Side-chain swaps in an antibody against a STAS protein

A helix-borne tyrosine, flanked by an arginine and a histidine, marks the site on our target, the sulfate transporter/antisigma-factor antagonist STAS from Micrococcales. The binder is an antibody Fv. Every structure and binding effect described here is inferred by computation, and none is measured.

Target sequence: MTHGDVRIEDDGYLWVMRGEVDAAVQARHEEQLLQVTRAASRRIVIDLSDVSFMDSGGLRLLYHAADGSPQPPLLKGAPARIRDLLELSGVIGLFTLEDEQEAGASPTAQAGV

Starting design: VH: QVQLQESGPGLVKPSETLSLTCTVSGFTDTKFAVHWVRQAPGKGLEWLGVIVLSGSTFYNTPFTSRLTISVDTSKNQFSLKLSSVTAADTAVYYCARLVKKEKEHWGQGTLVTVSS VL: EIVLTQSPDFQSVTPKEKVTITCRASQSVVIGLHWYQQKPDQSPKLLIKHAKTLESGIPSRFSGSGSGTDFTLTINSLEAEDAATYYCQQTLIFPYTFGQGTKLEIK

Computed backbone of the complex, before any changes:
């Protein structure tokens, strides 16, 4: 999948990103997302579960969410490679990750292994 | 009290490999990245690259053919190797946790001189 | 690569005065810009992160502003201990880059 996209749901409070989120995606969606962030009165949620690639274009969109959201935005479903990118770029500290919000109650033990 | 400590030889001969270790201690956060930055005497700061605990790395463009950054997670130990060094690689080398939710931490730096 | 250009390169300043240092990015970094202080023979010290957020333990006389390409570090009543070199840094895209530095000296 080479085309990326952002869909805005939940009256602007859920951003669903998919595919290759790059400069082309940034150019198509940035103005609309900025309008959403200016009107934001509650936490923005960003679903990254279908993202296969992200570069500085995608990071700019994430920075806009962080700048505009009244609380750190919630990132859902970020694939491991995308999490690594967010950590390496320093962006991750501006967000709440889904597993942090759920407060680590999941057992990590592999069935008696 | 998070601490980062650089260690390695202070003198390296031209054309050889510069090898440094950053030992990280005292942190409770299990998610972080370690950055390497250097500063030639009297010059500005130069970012070399970064590694996360998963082993993923990104290197500054001029160094992609010579630089290797690695981690041993069992020891909380990060390594930098720079091959084929010249006098231009003489610098103070830092390891650091640069940007996070918590306070940023830098090692004290270690001077490496490239000389015959 | 994003080039960061600081101004001025050098400034001789009087205690108690307001000091302004600027950083201009060659392309937008949104708020992915940070300010560091470095004194001789010391490691850099983060002052301001994400354009305007004061790092823990940094005196309130330091402040940052800007977004996009134009950023400012302000010291609102200079103290003698603020004599140092100041660097801006962007972390939007790799490679991370630093400005060339601004050296402040006390008159």
């Amino acid at each position: 999948m080479t085309h990326g996209d952002v869909r805005i749901e939940d009256d602007g409070y859920l951003w669903v990103m998919r595919g290759e989120v790059d400069a082309a995606v940034q150019a198509r969606h940035e103005e609309q997302l900025l309008q959403v962030t200016r009107a934001a009165s509650r936490r923005i949620v960003i679903d990254l579960s279908d993202v296969s690639f992200m570069d500085s274009g995608g990071l700019r969109l994430l920075y806009h969410a962080a700048d505009g959201s009244p609380q750190p935005p919630l990132l859902k479903g970020a694939p491991a490679r995308i999490r690594d990118l967010l950590e390496l770029s320093g962006v991750i500290g501006l967000f709440t990750l889904e597993d942090e919000q759920e407060a680590g109650a999941s057992p990590t033990a592999q069935a008696g292994v | 009290q998070v601490q980062l400590q650089e260690s390695g030889p202070g003198l390296v001969k031209p054309s050889e490999t510069l090898s440094l270790t950053c030992t990280v201690s005292g942190f409770t956060d299990t998610k972080f990245a370690v950055h390497w930055v250097r500063q030639a005497p009297g010059k500005g700061l130069e970012w070399l690259g970064v590694i996360v605990l998963s082993g993923s790395t990104f290197y500054n463009t001029p160094f992609t053919s010579r630089l290797t950054i690695s981690v041993d997670t069992s020891k909380n130990q990060f390594s930098l190797k720079l091959s084929s060094v010249t006098a231009a690689d003489t610098a103070v080398y830092y390891c650091a946790r640069l940007v996070k939710k918590e306070k940023e931490h830098w090692g004290q730096g270690t001077l490496v001189t490239v000389s015959s | 690569e994003i080039v960061l250009t600081q101004s001025p390169d050098f400034q001789s300043v009087t205690p108690k005065e307001k000091v302004t240092i600027t950083c201009r990015a060659s392309q937008s970094v949104v708020i992915g810009l940070h300010w560091y202080q470095q004194k001789p023979d010391q490691s850099p010290k983060l002052l301001i992160k994400h354009a305007k957020t004061l790092e823990s333990g940094i005196p309130s006389r330091f402040s940052g502003s800007g977004s996009g390409t134009d950023f400012t570090l302000t010291i609102n009543s200079l103290e003698a201990e603020d004599a140092a070199t100041y660097y801006c840094q962007q972390t939007l895209i790799f490679p991370y880059t630093f400005g060339q530095g601004t050296k402040l000296e006390i008159k």

Heavy-chain residues carry the prefix H:, light-chain residues L:, and target residues no prefix. Numbering runs sequentially along each chain and follows no antibody scheme. Each variant is built from, and compared with, the best design so far, called the reference.

1. Problem: The claim is that the variant with H:V52I and L:V30L is a better binder than the starting reference. Agree or disagree? Solution: Disagree; it is predicted to bind worse. In the reference, H:Val52 rests against Leu88, and L:Val30 against Tyr63 and His64. Both swaps add bulk, so crowding is plausible, but the variant cannot be placed reliably on the target and neither swap can be singled out. Both valines stay.

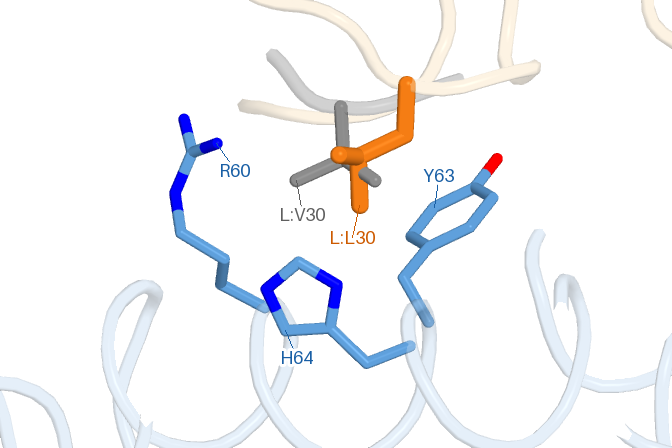
The L:V30L swap beside Arg60, Tyr63 and His64, with the old side chain gray, the new one orange and target residues blue. In every panel, a dashed line is a polar contact in that particular model; a bond that most other predictions lack is treated as absent in the text.

2. Problem: Relative to the reference, is the variant with H:K31S, H:F32Y and L:F94L a tighter or a looser binder? Solution: Tighter, by prediction. H:Lys31 holds its positive charge near Arg83, whereas serine hydrogen-bonds to Glu87. Neither ring at H:32 makes a lasting contact, and L:Leu94 takes over the phenylalanine's packing against Leu88 and Ser89. The binder shifts, breaking the hydrogen bond from H:Ser56 to Asp84. Relief of repulsion may contribute, though the swaps are not separated here. All three enter the reference.

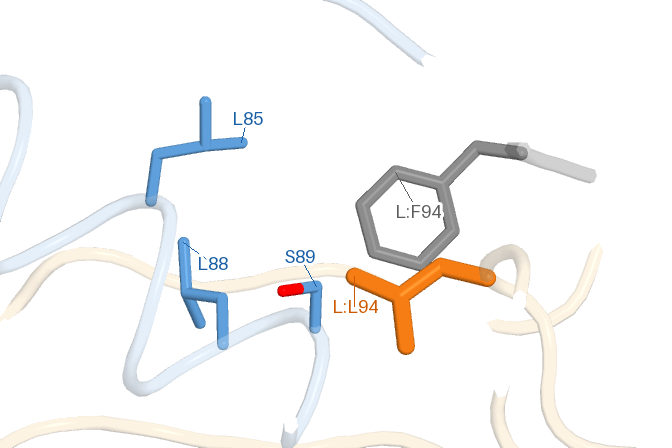
The L:F94L swap with Leu85, Leu88 and Ser89.

3. Problem: True or false: H:Y32A would cost the binder some of its binding. Solution: False; predicted binding is retained. Neither tyrosine nor alanine at this CDR-H1 position engages the target consistently, which probably explains why the ring is dispensable. The reference keeps H:Tyr32.

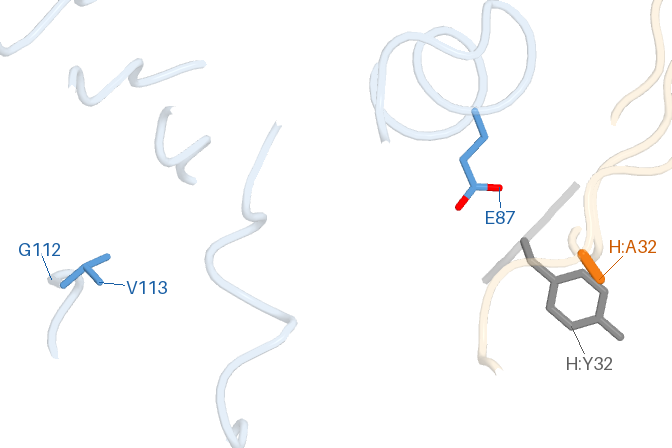
The H:Y32A swap with Glu87, Gly112 and Val113.

4. Problem: Does the variant with L:G32A and L:I93E gain or lose affinity compared with the reference? Solution: It gains a great deal of predicted affinity. L:Gly32 only grazes Tyr63, while alanine's methyl group packs against it. In CDR-L3, L:Glu93 keeps isoleucine's contact with Ser56 and adds a hydrogen bond, a natural pairing for a polar partner. As the binder resettles, L:Tyr96 gains a hydrogen bond to the Leu88 backbone, H:Val52 and L:Leu94 ease off Leu88, and H:Lys101 loses its salt bridge to Glu100. Either swap may drive the gain, and both are carried forward.

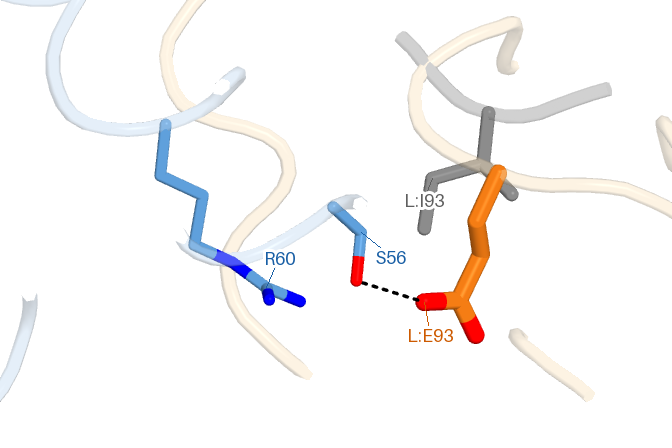
The L:I93E swap with Ser56 and Arg60.

5. Problem: Suppose we drop L:L92G from the panel. Would we miss a better binder? Solution: No, it is expected to bind about the same. L:Leu92 lies across Ser56, Leu59, Arg60 and Tyr63, while glycine merely brushes Leu59 and Tyr63. The binder moves, also losing the L:Ile31 contact with Tyr63 and the L:Tyr96 hydrogen bond. The heavy chain may compensate, since H:Ser31 bonds to Glu87 and H:Val52 meets Glu87 and Leu88. The reference is unchanged.

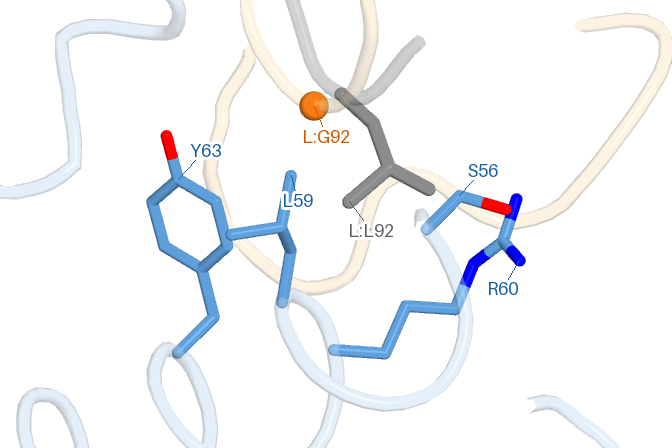
The L:L92G swap with Ser56, Leu59, Arg60 and Tyr63.

6. Problem: Do H:V50M, L:V30D and L:A32M together tend to improve or spoil binding? Solution: They are predicted to spoil it badly. In the reference, H:Val50 touches Leu88, L:Val30 nestles among Arg60, Tyr63 and His64, and L:Ala32 meets Tyr63. The variant has no trustworthy placement, so its contacts cannot tell us why. Methionine may be too long for these spaces, and aspartate may be costly to shield from water. None of the swaps is kept.

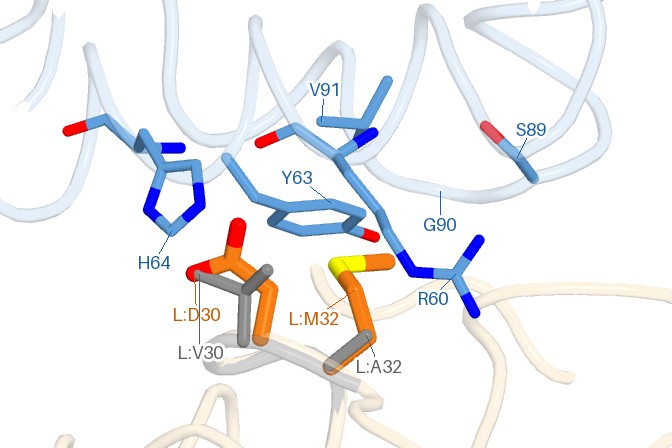
The L:V30D and L:A32M swaps, with the variant laid onto the earlier design's pose, near Arg60, Tyr63, His64 and Ser89.

7. Problem: The claim is that the L:V30Y variant binds better than the reference. Agree or disagree? Solution: Disagree; its computed binding is far worse. Tyrosine still reaches Tyr63 and His64 but gives up valine's contact with Arg60. The binder shifts, so L:Gln27 loses its hydrogen bond to Arg60 and L:Ile31 leaves Asp67. Salt bridges from H:Lys101 to Glu100 and from L:Glu93 to Arg60 appear, as does H:Val52 packing against Leu88, without rescuing it. The large ring seems to unseat CDR-L1, and valine stays.

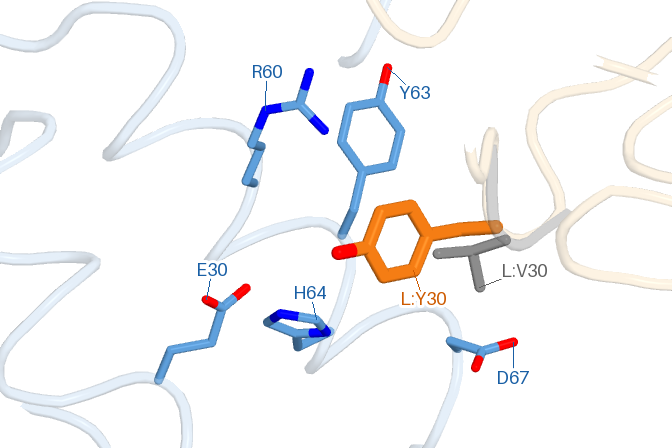
The L:V30Y swap, with the old binder laid onto the new pose, near Arg60, Tyr63, His64 and Asp67.

8. Problem: Next to the reference, is the L:Y96L variant a tighter or a looser binder? Solution: Looser, as modelled. L:Tyr96 in CDR-L3 hydrogen-bonds to the Leu88 backbone. Leucine is shorter, lacks a hydroxyl and only skims Ser89. In the shifted complex, H:Val52 meets Leu88 and H:Ser54 bonds to Asp84, apparently too little to replace the tyrosine's reach and polarity. The reference keeps L:Tyr96.

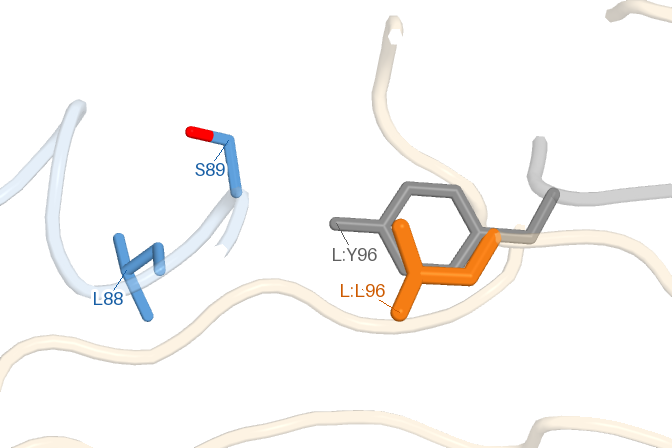
The L:Y96L swap with Leu88 and Ser89.

9. Problem: True or false: L:L92R would cost the binder some of its hold on the target. Solution: True, and the predicted loss is large. Leucine's broad contact shrinks to Arg60 alone, with two positive charges side by side. The binder moves, and both L:Gln27 and the L:Ser28 backbone lose their hydrogen bonds to Arg60, although the heavy chain picks up contacts with Glu87, Leu88 and Phe95. Because glycine is tolerated here, arginine's charge or bulk is a likelier cause than the missing leucine. The swap is not kept.

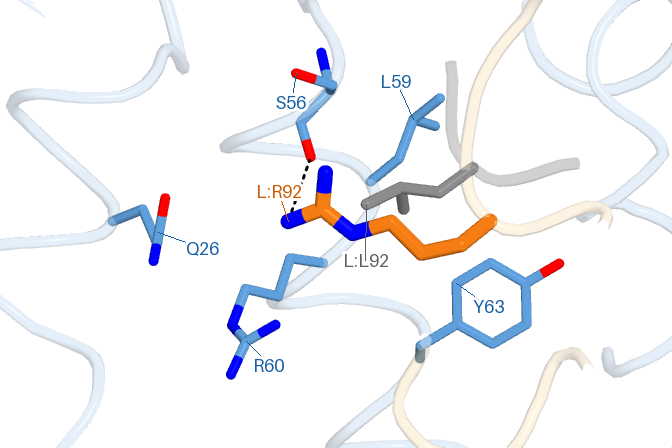
The L:L92R swap with Ser56, Leu59, Arg60 and Tyr63.

10. Problem: Does the variant with H:F58K and L:L94F gain or lose affinity? Solution: Neither; predicted affinity is conserved. Lysine at H:58 packs against Leu88 as phenylalanine does, presumably through its hydrocarbon stem. L:Phe94 also presses on Leu88, which L:Leu94 hardly reaches. The binder shifts, H:Ser31 bonds to Glu87, and H:Val52 meets Glu87 and Leu88. The contacts do not explain why these additions bring no benefit. The reference stands.

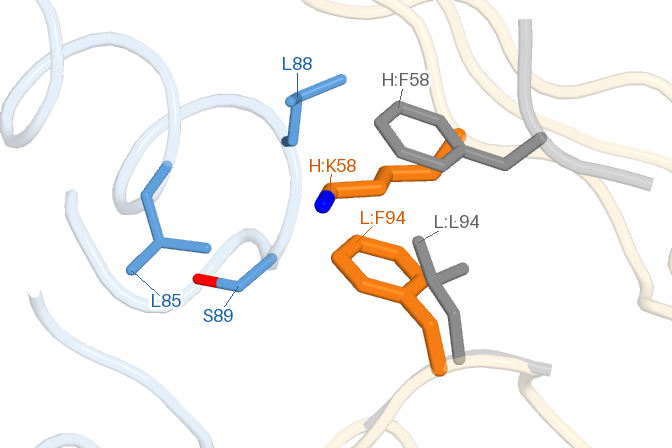
The L:L94F and H:F58K swaps with Leu85, Leu88 and Ser89.

11. Problem: Suppose we drop H:V99A from the panel. Would we miss a better binder? Solution: Yes, keep it; it is predicted to bind better. Neither residue at this CDR-H3 position holds a stable contact with the target. Nearby, H:Lys101 gains a salt bridge to Glu100 but also approaches the like-charged Arg83. The effect therefore looks indirect, perhaps through how the loop settles around a smaller side chain. H:Ala99 joins the reference.

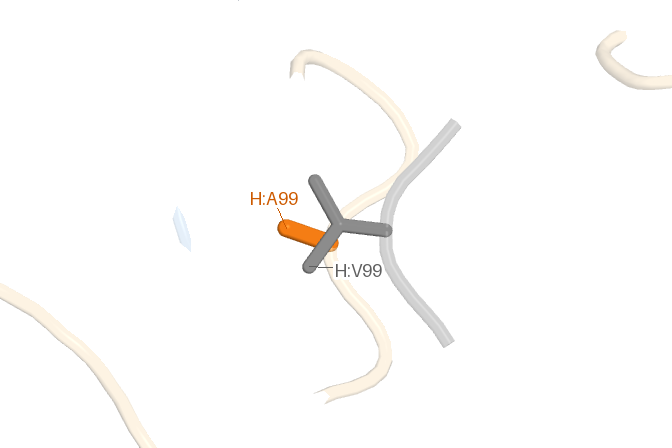
The H:V99A swap, with no target residue close enough to be drawn.

12. Problem: Does L:A32S tend to improve or spoil binding? Solution: In the prediction, it seems to do neither. Serine packs against Tyr63 as alanine does and adds a hydrogen bond to it. That bond may only repay the cost of stripping water from the hydroxyl. Alanine stays.

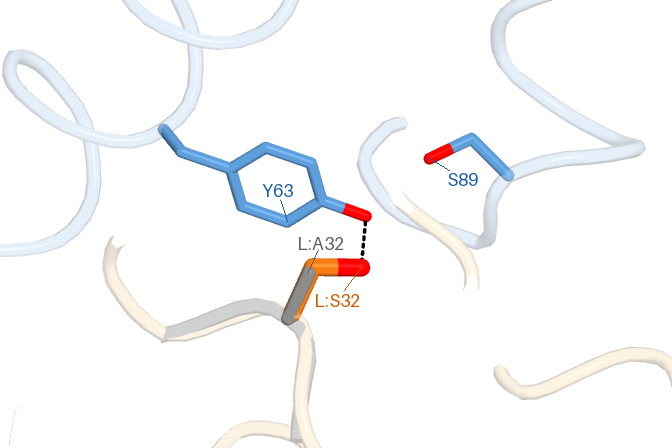
The L:A32S swap with Tyr63 and Ser89.

13. Problem: The claim is that H:H105Y, L:S28T and L:Y96L together make a better binder than the reference. Agree or disagree? Solution: Disagree; modelled binding is far worse. H:105 has no persistent target contact either way. L:Thr28 leans on Arg60 without serine's backbone hydrogen bond, and L:Leu96 loses even the light touch that tyrosine now has on Leu88 and Ser89. The binder shifts, separating L:Gln27 from Arg60 and H:Lys101 from Glu100, while L:Thr91 bonds to Tyr63 instead of the Ser89 backbone. Heavy-chain gains at Asp84 and Leu88 do not compensate. L:Y96L is unfavorable alone in variant 8, but its share here is uncertain. Nothing is carried forward.

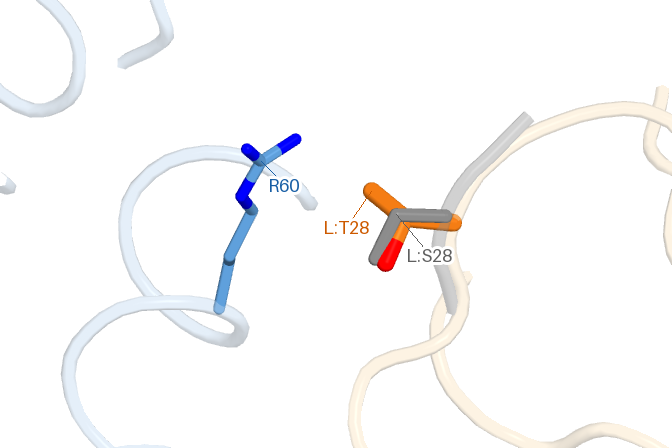
The L:S28T swap with Arg60.

14. Problem: Relative to the reference, is the H:K101N variant a tighter or a looser binder? Solution: Tighter, as computed. H:Lys101 touches Gly93 and forms a salt bridge with Glu100, but sits near Arg83. Neutral asparagine hydrogen-bonds to Glu100, plausibly keeping a useful partner while shedding the repulsion. Elsewhere, H:Ala33 closes on Leu88, H:His35 bonds to the Leu88 backbone, and H:Val52 meets Asp84. This variant becomes the reference.

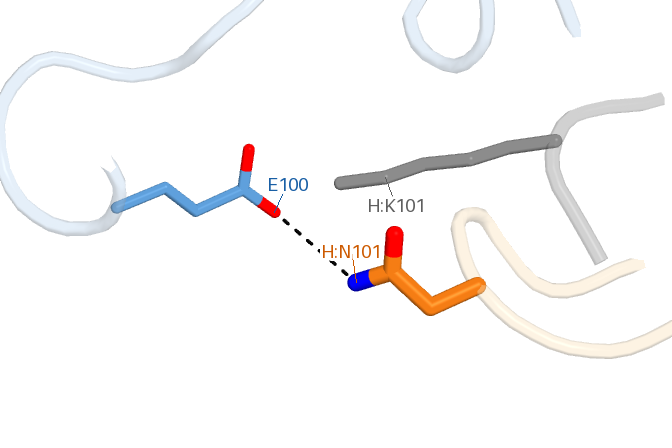
The H:K101N swap, with the old binder laid onto the new pose, beside Glu100.

15. Problem: True or false: H:N101L would cost the binder some binding. Solution: True, binding is predicted to weaken. Leucine packs against Glu87, Gly90 and Ile92, but its side chain cannot hydrogen-bond to Glu100. L:Tyr96 regains its bond to the Leu88 backbone, while H:Ser31 lets go of Glu87, and H:Ala33 and H:His35 lose Leu88. Nonpolar packing appears a poor substitute for the polar contact here, and asparagine stays.

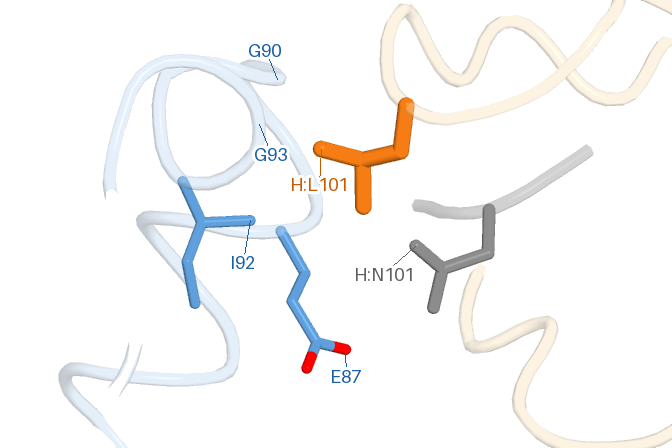
The H:N101L swap, with the old binder laid onto the new pose, near Glu87, Gly90, Ile92 and Gly93.

The best design overall is variant 14, which carries H:K31S, H:F32Y, H:V99A, H:K101N, L:G32A, L:I93E and L:F94L. It is predicted to bind far better than the start, with a confidently modelled interface.

Final design: VH: QVQLQESGPGLVKPSETLSLTCTVSGFTDTSYAVHWVRQAPGKGLEWLGVIVLSGSTFYNTPFTSRLTISVDTSKNQFSLKLSSVTAADTAVYYCARLAKNEKEHWGQGTLVTVSS VL: EIVLTQSPDFQSVTPKEKVTITCRASQSVVIALHWYQQKPDQSPKLLIKHAKTLESGIPSRFSGSGSGTDFTLTINSLEAEDAATYYCQQTLELPYTFGQGTKLEIK

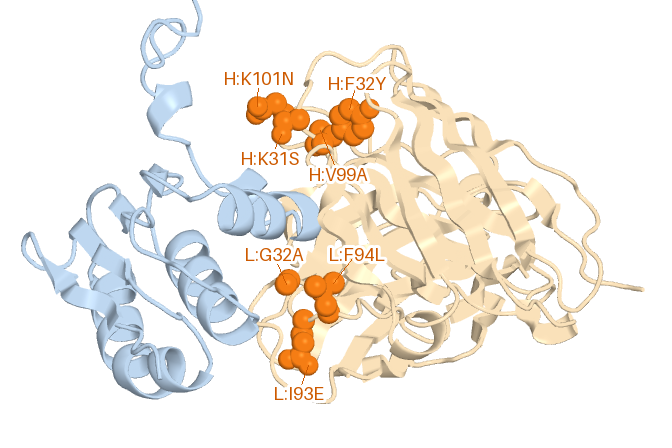
The whole final complex, with the target pale blue, the binder pale orange and side chains that differ from the start as orange spheres.

What, then, does this target want? Around Arg60, Tyr63 and His64, the predictions favor compact light-chain residues: valine at L:30 and alanine or serine at L:32, with L:Ile31 alongside and with L:Gln27 and the L:Ser28 backbone bonded to Arg60. L:Glu93 supplies a partner for Ser56, though its predicted benefit is seen only together with L:Ala32.

Around Leu88, the favored design offers a nonpolar cradle of H:Ala33, H:Val50, H:Val52, H:Phe58, L:Leu94 and L:Tyr96, edged by heavy-chain serines that bond to Asp84 and Glu87. In CDR-H3, the predictions favor a small residue at H:99 and a neutral, polar one at H:101, while H:Lys100 supplies the salt bridge to Glu100.

They disfavor positive charge close to Arg60 or Arg83, a large ring at L:30, and leucine in place of L:Tyr96 or H:Asn101.